# Point mutations in a minibinder against a Sphingomonas exonuclease domain-containing protein

The starting design was a 92-residue minibinder, modelled with its fifth helix lying across the surface of an exonuclease domain-containing protein from Sphingomonas. Every structure and every effect on binding described here was computed rather than measured.

Target sequence: MISPDFVVIDVETACSRTSSICQIGIVGYAAGVEVLAYETLVDPCDEFSAFNINIHGITADHVLGKPTFAALHPELAGHLAGRVTVAHSGFDKGALGRACERDALPPIAARWLDSVTIARRAWPELPNHKLNTLAAFLELEHRHHDALSDARAAGQVVLRAMAATGMTLADWFLPPPSARARRQVRR

Starting binder sequence: GLDFSNLGNLKLEDLDDPEVRELFRAAYIFVKKNRKSPDEELYKVLKEFAKELKESGYFEKKGIDDKAAEDFIDAFLYYYFEGDLDDIFPGQ

Structure prediction before any mutation:
Amino acid sequence: MISPDFVVIDVETACSRTSSICQIGIVGYAAGVEVLAYETLVDPCDEFSAFNINIHGITADHVLGKPTFAALHPELAGHLAGRVTVAHSGFDKGALGRACERDALPPIAARWLDSVTIARRAWPELPNHKLNTLAAFLELEHRHHDALSDARAAGQVVLRAMAATGMTLADWFLPPPSARARRQVRR
Amino acid sequence: GLDFSNLGNLKLEDLDDPEVRELFRAAYIFVKKNRKSPDEELYKVLKEFAKELKESGYFEKKGIDDKAAEDFIDAFLYYYFEGDLDDIFPGQ
Repeated sequence: MISPDFVVIDVETACSRTSSICQIGIVGYAAGVEVLAYETLVDPCDEFSAFNINIHGITADHVLGKPTFAALHPELAGHLAGRVTVAHSGFDKGALGRACERDALPPIAARWLDSVTIARRAWPELPNHKLNTLAAFLELEHRHHDALSDARAAGQVVLRAMAATGMTLADWFLPPPSARARRQVRR
Repeated sequence: GLDFSNLGNLKLEDLDDPEVRELFRAAYIFVKKNRKSPDEELYKVLKEFAKELKESGYFEKKGIDDKAAEDFIDAFLYYYFEGDLDDIFPGQ
């Protein structure tokens, strides 16, 4: 029954062509509670570069017999369309857009937020807002380069930023206020 | 130091090699100058950069073949979106 207030997506790509999605992780949160967890390997219909394999460990053999992005598109749209959708940077939004374009599929109409931007607004004094830095700062368990784990970490970044600042999801779509209304750093 | 034939295994500390660092800096500057918005696909901008370097003879001079050029693009794109290149090339 519980529809998420927001979802978080993370993708891995087989190579530098950002349409080459080979793994998708999606988590959804309602009232601070995880209510959706979705993870799939994807046949990217593209080459796997040695560099990308070294980063995430996913090889061409791992995706044999897995669905293509086109086959998954209706299910992905069901998870993302019309929802507040978070990713940690602009990479994942770009990857979804390029995959839709490649396969001549309708764009997935999500309402995007960038958790890097959210974290920068919540904790401007941190040296950077990479997911690993935030996970260490917030004392989150985090397994690098796993789409579901990365999505969960970014989801916690959003939840903790809302708690630290008192801002709602809707507030994050607005530019920072001209007055300095930001709260002090909280852990 | 790292030669250009092994960029598929590049680690961030390999940017301590001045020649690798020079290539990444040139690409970073090119991206900052030529990528018109965050919505423009970074891969396409990097292909333009690589094409210009190939046409200038830089790739032949350094022994960078098409595979090494694609490995470079893979590594650059990853570290760019992870924010590492902003840390390495501040104020560019």

On binder helix 5, Asp74, Ala75, Tyr78 and Tyr79 gathered around target Phe51, while Leu77 and Phe81 rested against target Phe91. Binder Asp74 also hydrogen-bonded to target Ser16 and Ser49. Outside this helix, binder Glu41 and Tyr43 met the target's Ser16 to Thr18 loop, binder Gly8 and Asn9 hydrogen-bonded to target Asn54, and binder Asp84 and Asp87 formed salt bridges with target Lys130.

1. E41D was predicted to boost binding greatly over the starting design. In its binder loop, Glu41 had hydrogen-bonded to target Thr18 and leaned on target Arg98, and aspartate, one methylene shorter with the same charge, did likewise. Elsewhere, binder Asp74 lost its hydrogen bond to target Ser16. These contacts did not explain so large a gain. The mutation was carried forward.

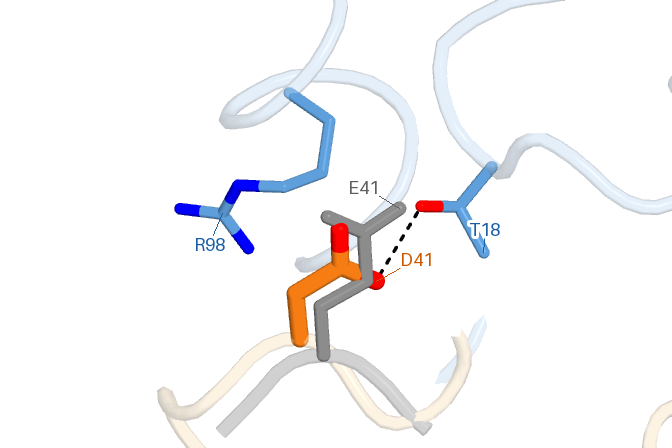
E41D with target Thr18 and Arg98, showing the old side chain in gray, the new one in orange and target residues in blue. Each close-up shows one of several predicted models, with close polar atoms joined by dashes; the description keeps to bonds found in a majority of the models.

2. The D39W mutant was a far poorer predicted binder than the best design so far. Binder loop residue Asp39 had formed a salt bridge with target Lys93, whereas tryptophan lay against that lysine and made a backbone hydrogen bond to target Arg98. The new contacts probably could not repay the loss of a charge pair on this basic patch, and Asp39 stayed.

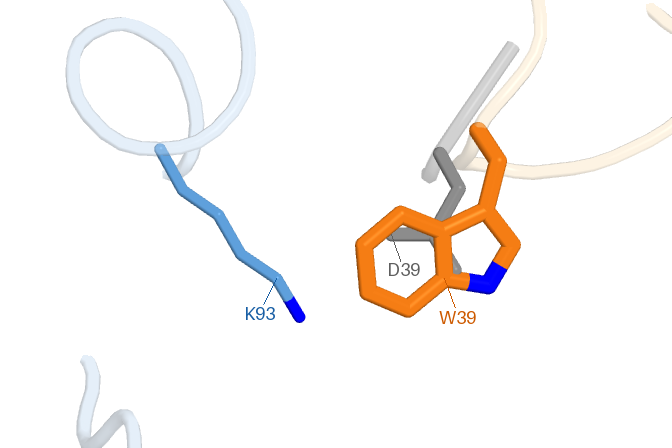
D39W beside target Lys93.

3. D84E left predicted binding essentially unchanged. On binder helix 6, glutamate preserved the aspartate's salt bridge to target Lys130 and added some packing against it. With the charges already paired, the extra length apparently offered little, and the mutation was not kept.

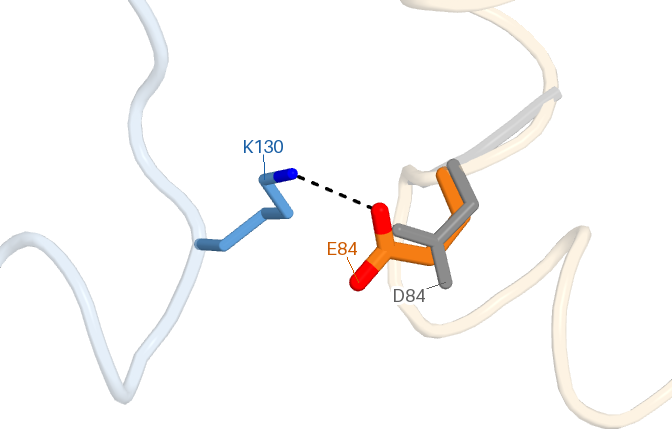
D84E beside target Lys130.

4. D74A produced a much better predicted binder. In the best design so far, Asp74 on helix 5 sat against target Ser16 and Phe51 and hydrogen-bonded to target Ser49. Alanine gave up the hydrogen bond but retained the packing. A carboxylate is costly to strip of water, so a methyl group plausibly suited this spot beside an aromatic ring better, and alanine's preference for helices may also have helped. D74A was carried forward with E41D.

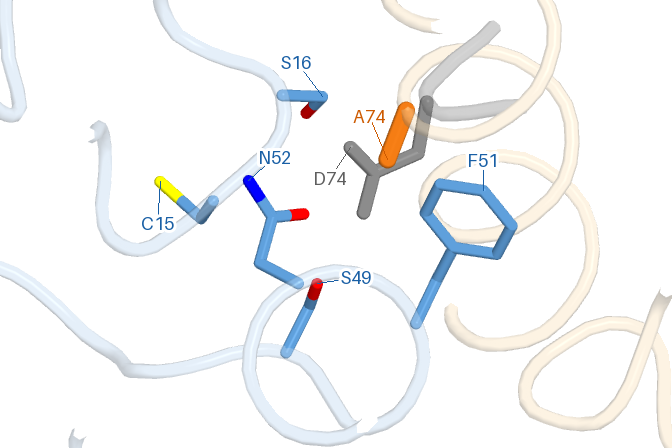
D74A among target Ser16, Ser49 and Phe51.

5. A75P was predicted to diminish binding. Proline touched target Phe51 as alanine had, but hydrogen bonds were lost between the binder's Gly8 backbone and target Asn54, and between binder Glu70 and target Ser16. Proline lacks the amide hydrogen that a helix relies on, so it may have distorted helix 5 and shifted the binder's seating. Ala75 was retained.

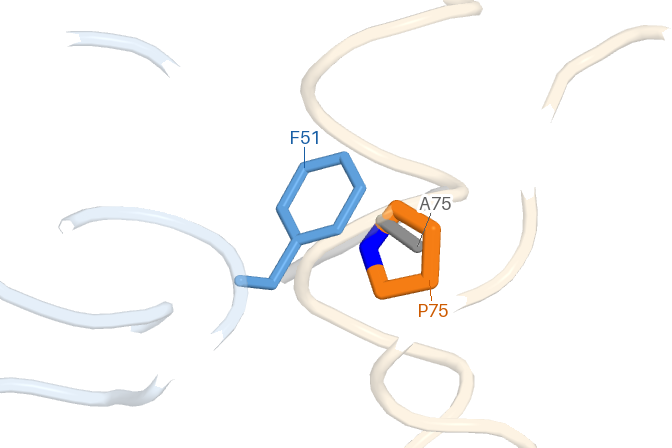
A75P next to target Phe51.

6. With D87E, the design became a better predicted binder. The helix 6 residue kept its salt bridge to target Lys130 and now also packed against target Asn128 and hydrogen-bonded to it. Meanwhile, binder Asp71 gained a hydrogen bond to the backbone of target Ala50 and contact with target Phe51. The longer reach of glutamate probably helped, either directly or by adjusting the overall fit. D87E joined E41D and D74A.

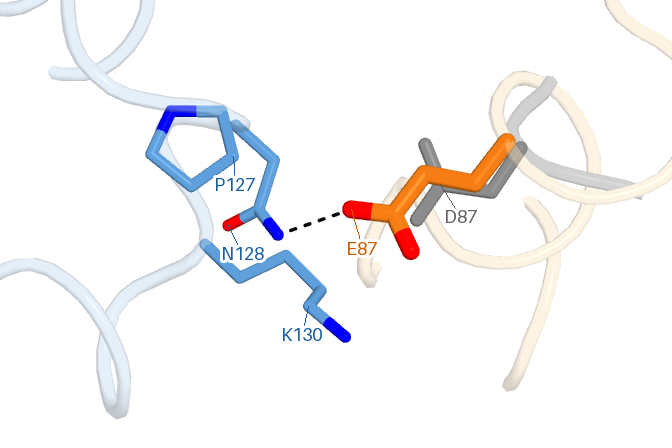
D87E with target Pro127, Asn128 and Lys130.

7. D84W made no appreciable difference to predicted binding relative to E41D/D74A/D87E. Tryptophan replaced the salt bridge to target Lys130 with packing on the same residue, and binder Glu87 lost its packing against target Asn128. The charge at binder position 84 thus seemed dispensable, perhaps because Glu87 still paired with the lysine. The mutant was set aside.

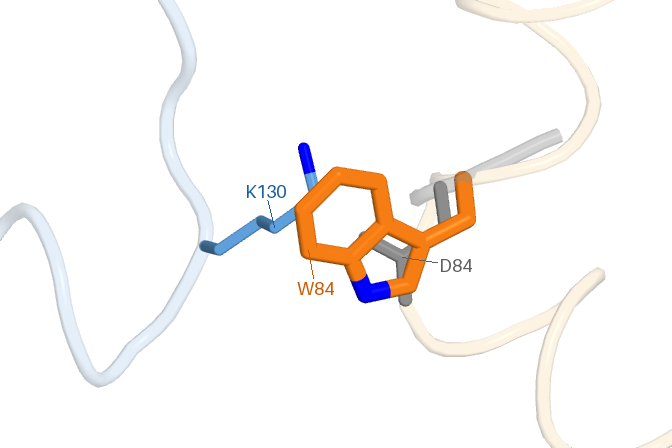
D84W next to target Lys130.

8. F81L was predicted to diminish binding sharply. Phe81 on binder helix 5 had covered target Gly90 and Phe91, but leucine reached only Phe91. Packing was also lost between binder Asp71 and target Phe51, and between binder Glu87 and target Asn128. A flat ring can lie close over the backbone at a glycine, a fit that branched leucine presumably could not reproduce despite being hydrophobic. Phe81 stayed.

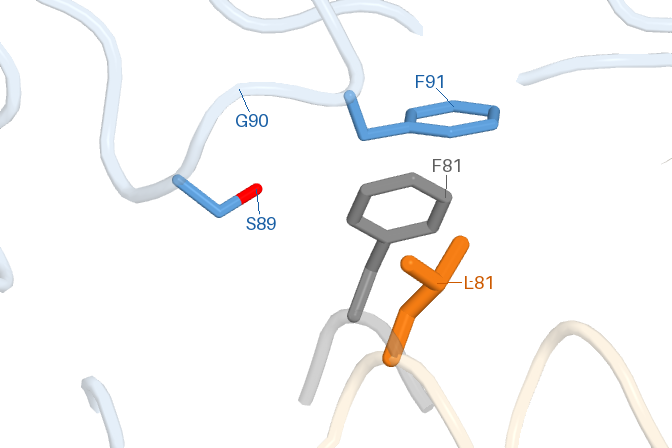
F81L with target Ser89, Gly90 and Phe91.

9. The D71E mutant was neither a better nor a poorer predicted binder. Either acid at this helix 5 position hydrogen-bonded to the backbone of target Ala50 and Phe51, while the packing moved from Phe51 to Ala50. Preserving the backbone bonds may have mattered more than side-chain length. Asp71 was left in place.

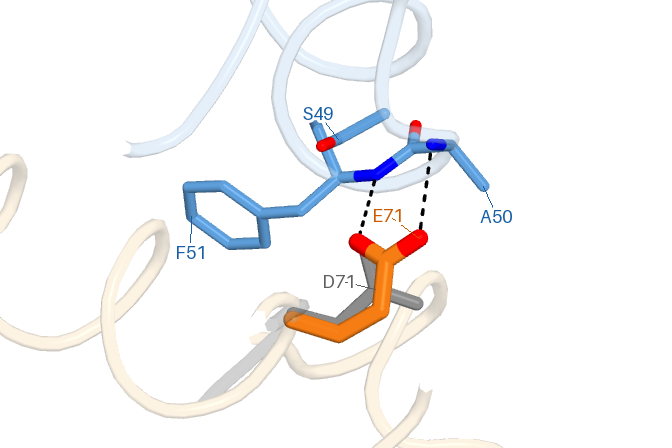
D71E alongside target Ser49, Ala50 and Phe51.

10. E82W gave a poorer predicted binder. Glu82 on helix 5 had only grazed target Lys130, whereas tryptophan settled against target His145. Binder Leu77 gained contact with target Thr18 and Phe91, and binder Phe81 with target Ser89, but binder Asp71 lost its hydrogen bonds and packing at target Ala50 and Phe51. That trade, or the removal of a negative charge near the lysine, may have outweighed the added packing. The mutation was dropped.

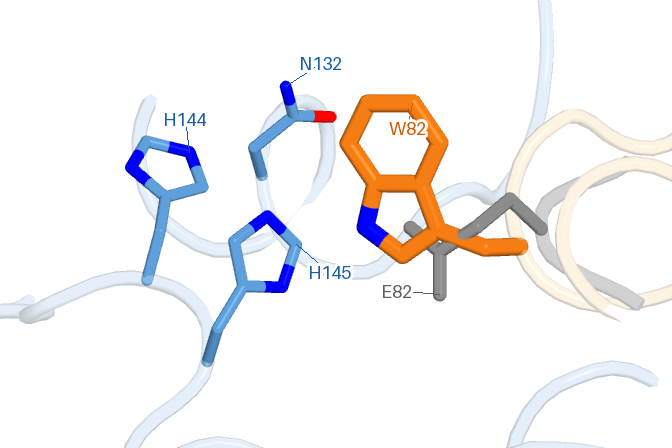
E82W with target Asn132, His144 and His145.

11. Predicted binding held steady with D41Y. Tyrosine still rested on target Arg98, and it packed against target Thr18 while hydrogen-bonding to that residue's backbone. Binder Asp39 gained a backbone hydrogen bond to target Arg98, and binder Glu87 let go of target Asn128. Since a large neutral residue matched aspartate, neither small size nor negative charge appeared essential here, and the earlier advantage over glutamate remained unexplained. Asp41 was kept.

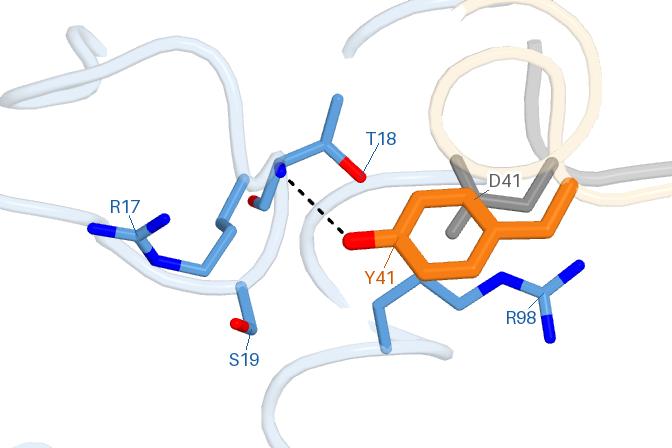
D41Y among target Arg17, Thr18, Ser19 and Arg98.

12. F81D made a much poorer predicted binder. Aspartate hydrogen-bonded to target Ser89 and still touched target Phe91, but the contact with target Gly90 disappeared, as it had with leucine. Both results suggested that this patch needed the broad aromatic face, and placing a charge there probably carried a further cost. Phe81 again stayed.

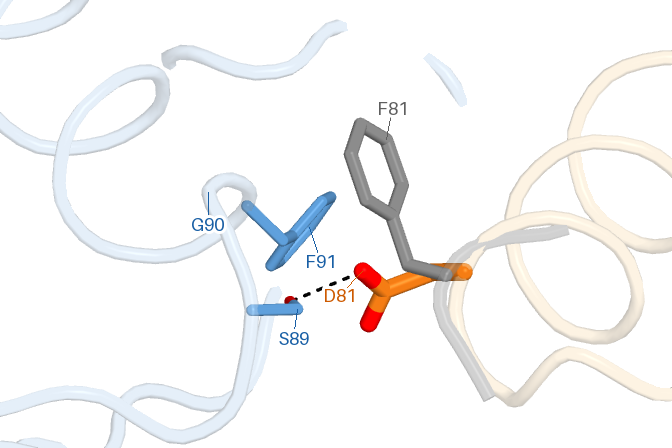
F81D with target Ser89, Gly90 and Phe91.

13. Y43H had a neutral effect on predicted binding. On binder helix 3, histidine lay against target Ser16 and Arg17 just as tyrosine had, and it added hydrogen bonds to the side chain and backbone of that serine. Such bonds often merely replace bonds to water, which could explain the lack of benefit. The mutation was not adopted.

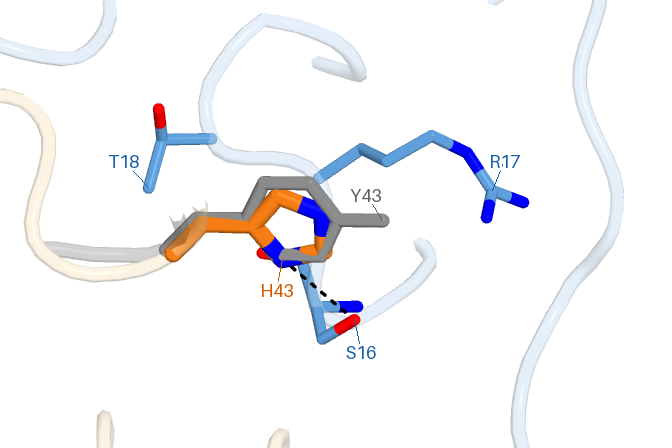
Y43H beside target Ser16, Arg17 and Thr18.

14. I73Y was predicted to bind about as well as the best design so far. Ile73 on binder helix 5 had packed against target Ser16, which tyrosine only brushed, and packing was also lost between binder Ala74 and that serine and between binder Glu87 and target Asn128. These contacts seemed to contribute little by themselves. Ile73 remained.

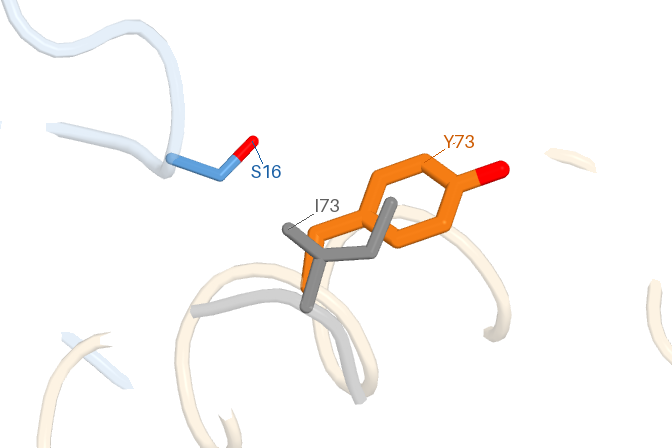
I73Y near target Ser16.

15. E82L was predicted to diminish binding. Leucine, like glutamate, made only glancing contact with target Lys130, and binder Asp71 gained a hydrogen bond to target Ser49, so the contacts did not account for the decline. Because tryptophan had also fared worse, Glu82 may have supplied longer-range attraction to the lysine or suited a position open to water. It was retained.

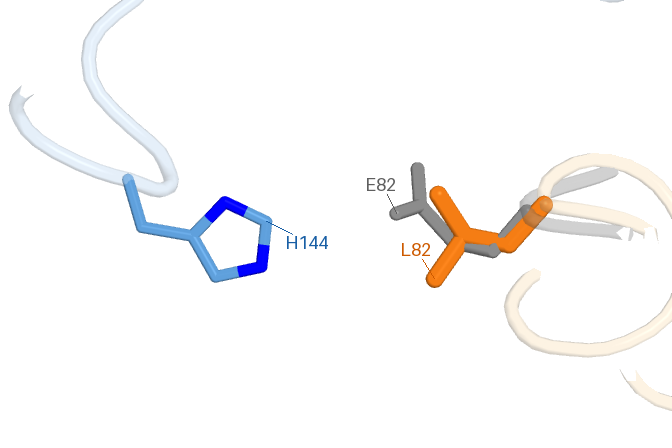
E82L near target His144.

16. Y43S yielded a comparable predicted binder. Serine gave up the tyrosine's packing against target Ser16 and Arg17 and hydrogen-bonded to the Ser16 backbone, while binder Lys47 came close to the like-charged target Arg17. Together with Y43H, this suggested a tolerant position where a polar contact could stand in for ring packing. Tyr43 was kept.

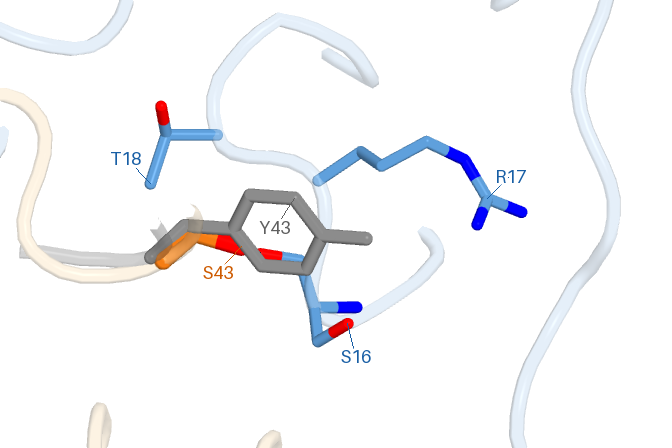
Y43S beside target Ser16, Arg17 and Thr18.

The best design overall was E41D/D74A/D87E, a far better predicted binder than the starting design, with a confidently modelled interface.

Final binder sequence: GLDFSNLGNLKLEDLDDPEVRELFRAAYIFVKKNRKSPDEDLYKVLKEFAKELKESGYFEKKGIDDKAAEDFIAAFLYYYFEGDLDEIFPGQ

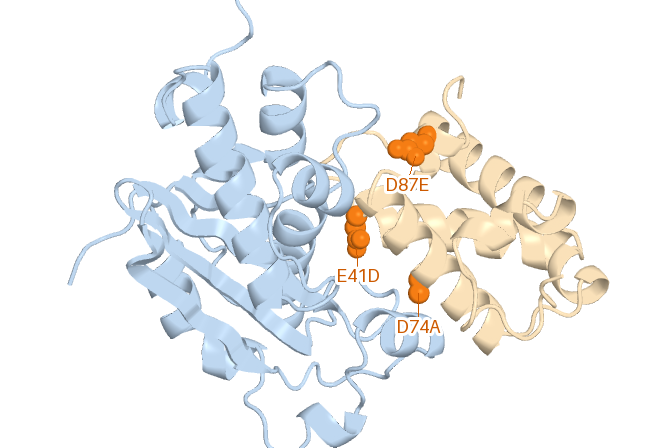
The final complex, with the target in pale blue, the binder in pale orange and the E41D/D74A/D87E side chains as orange spheres.

For this target, the predictions favored a binder helix that presented small and aromatic side chains to target Phe51 and Phe91. Binder position 74 did much better with alanine than aspartate, and position 81 did best with phenylalanine spanning target Gly90 and Phe91. Binder Ala75, Tyr78 and Tyr79 added to the cluster around target Phe51, although the tyrosines were never varied.

Around that core, the predictions favored acidic binder residues: glutamate at 87 to reach target Asn128 and Lys130, aspartate at 39, glutamate at 82, and either acid at 71 against the target backbone. Position 41 did better with aspartate than glutamate and also accepted tyrosine, while positions 43, 73 and 84 tolerated the replacements tried. The changes to avoid were leucine or aspartate at 81, proline at 75, tryptophan at 39 and hydrophobic residues at 82.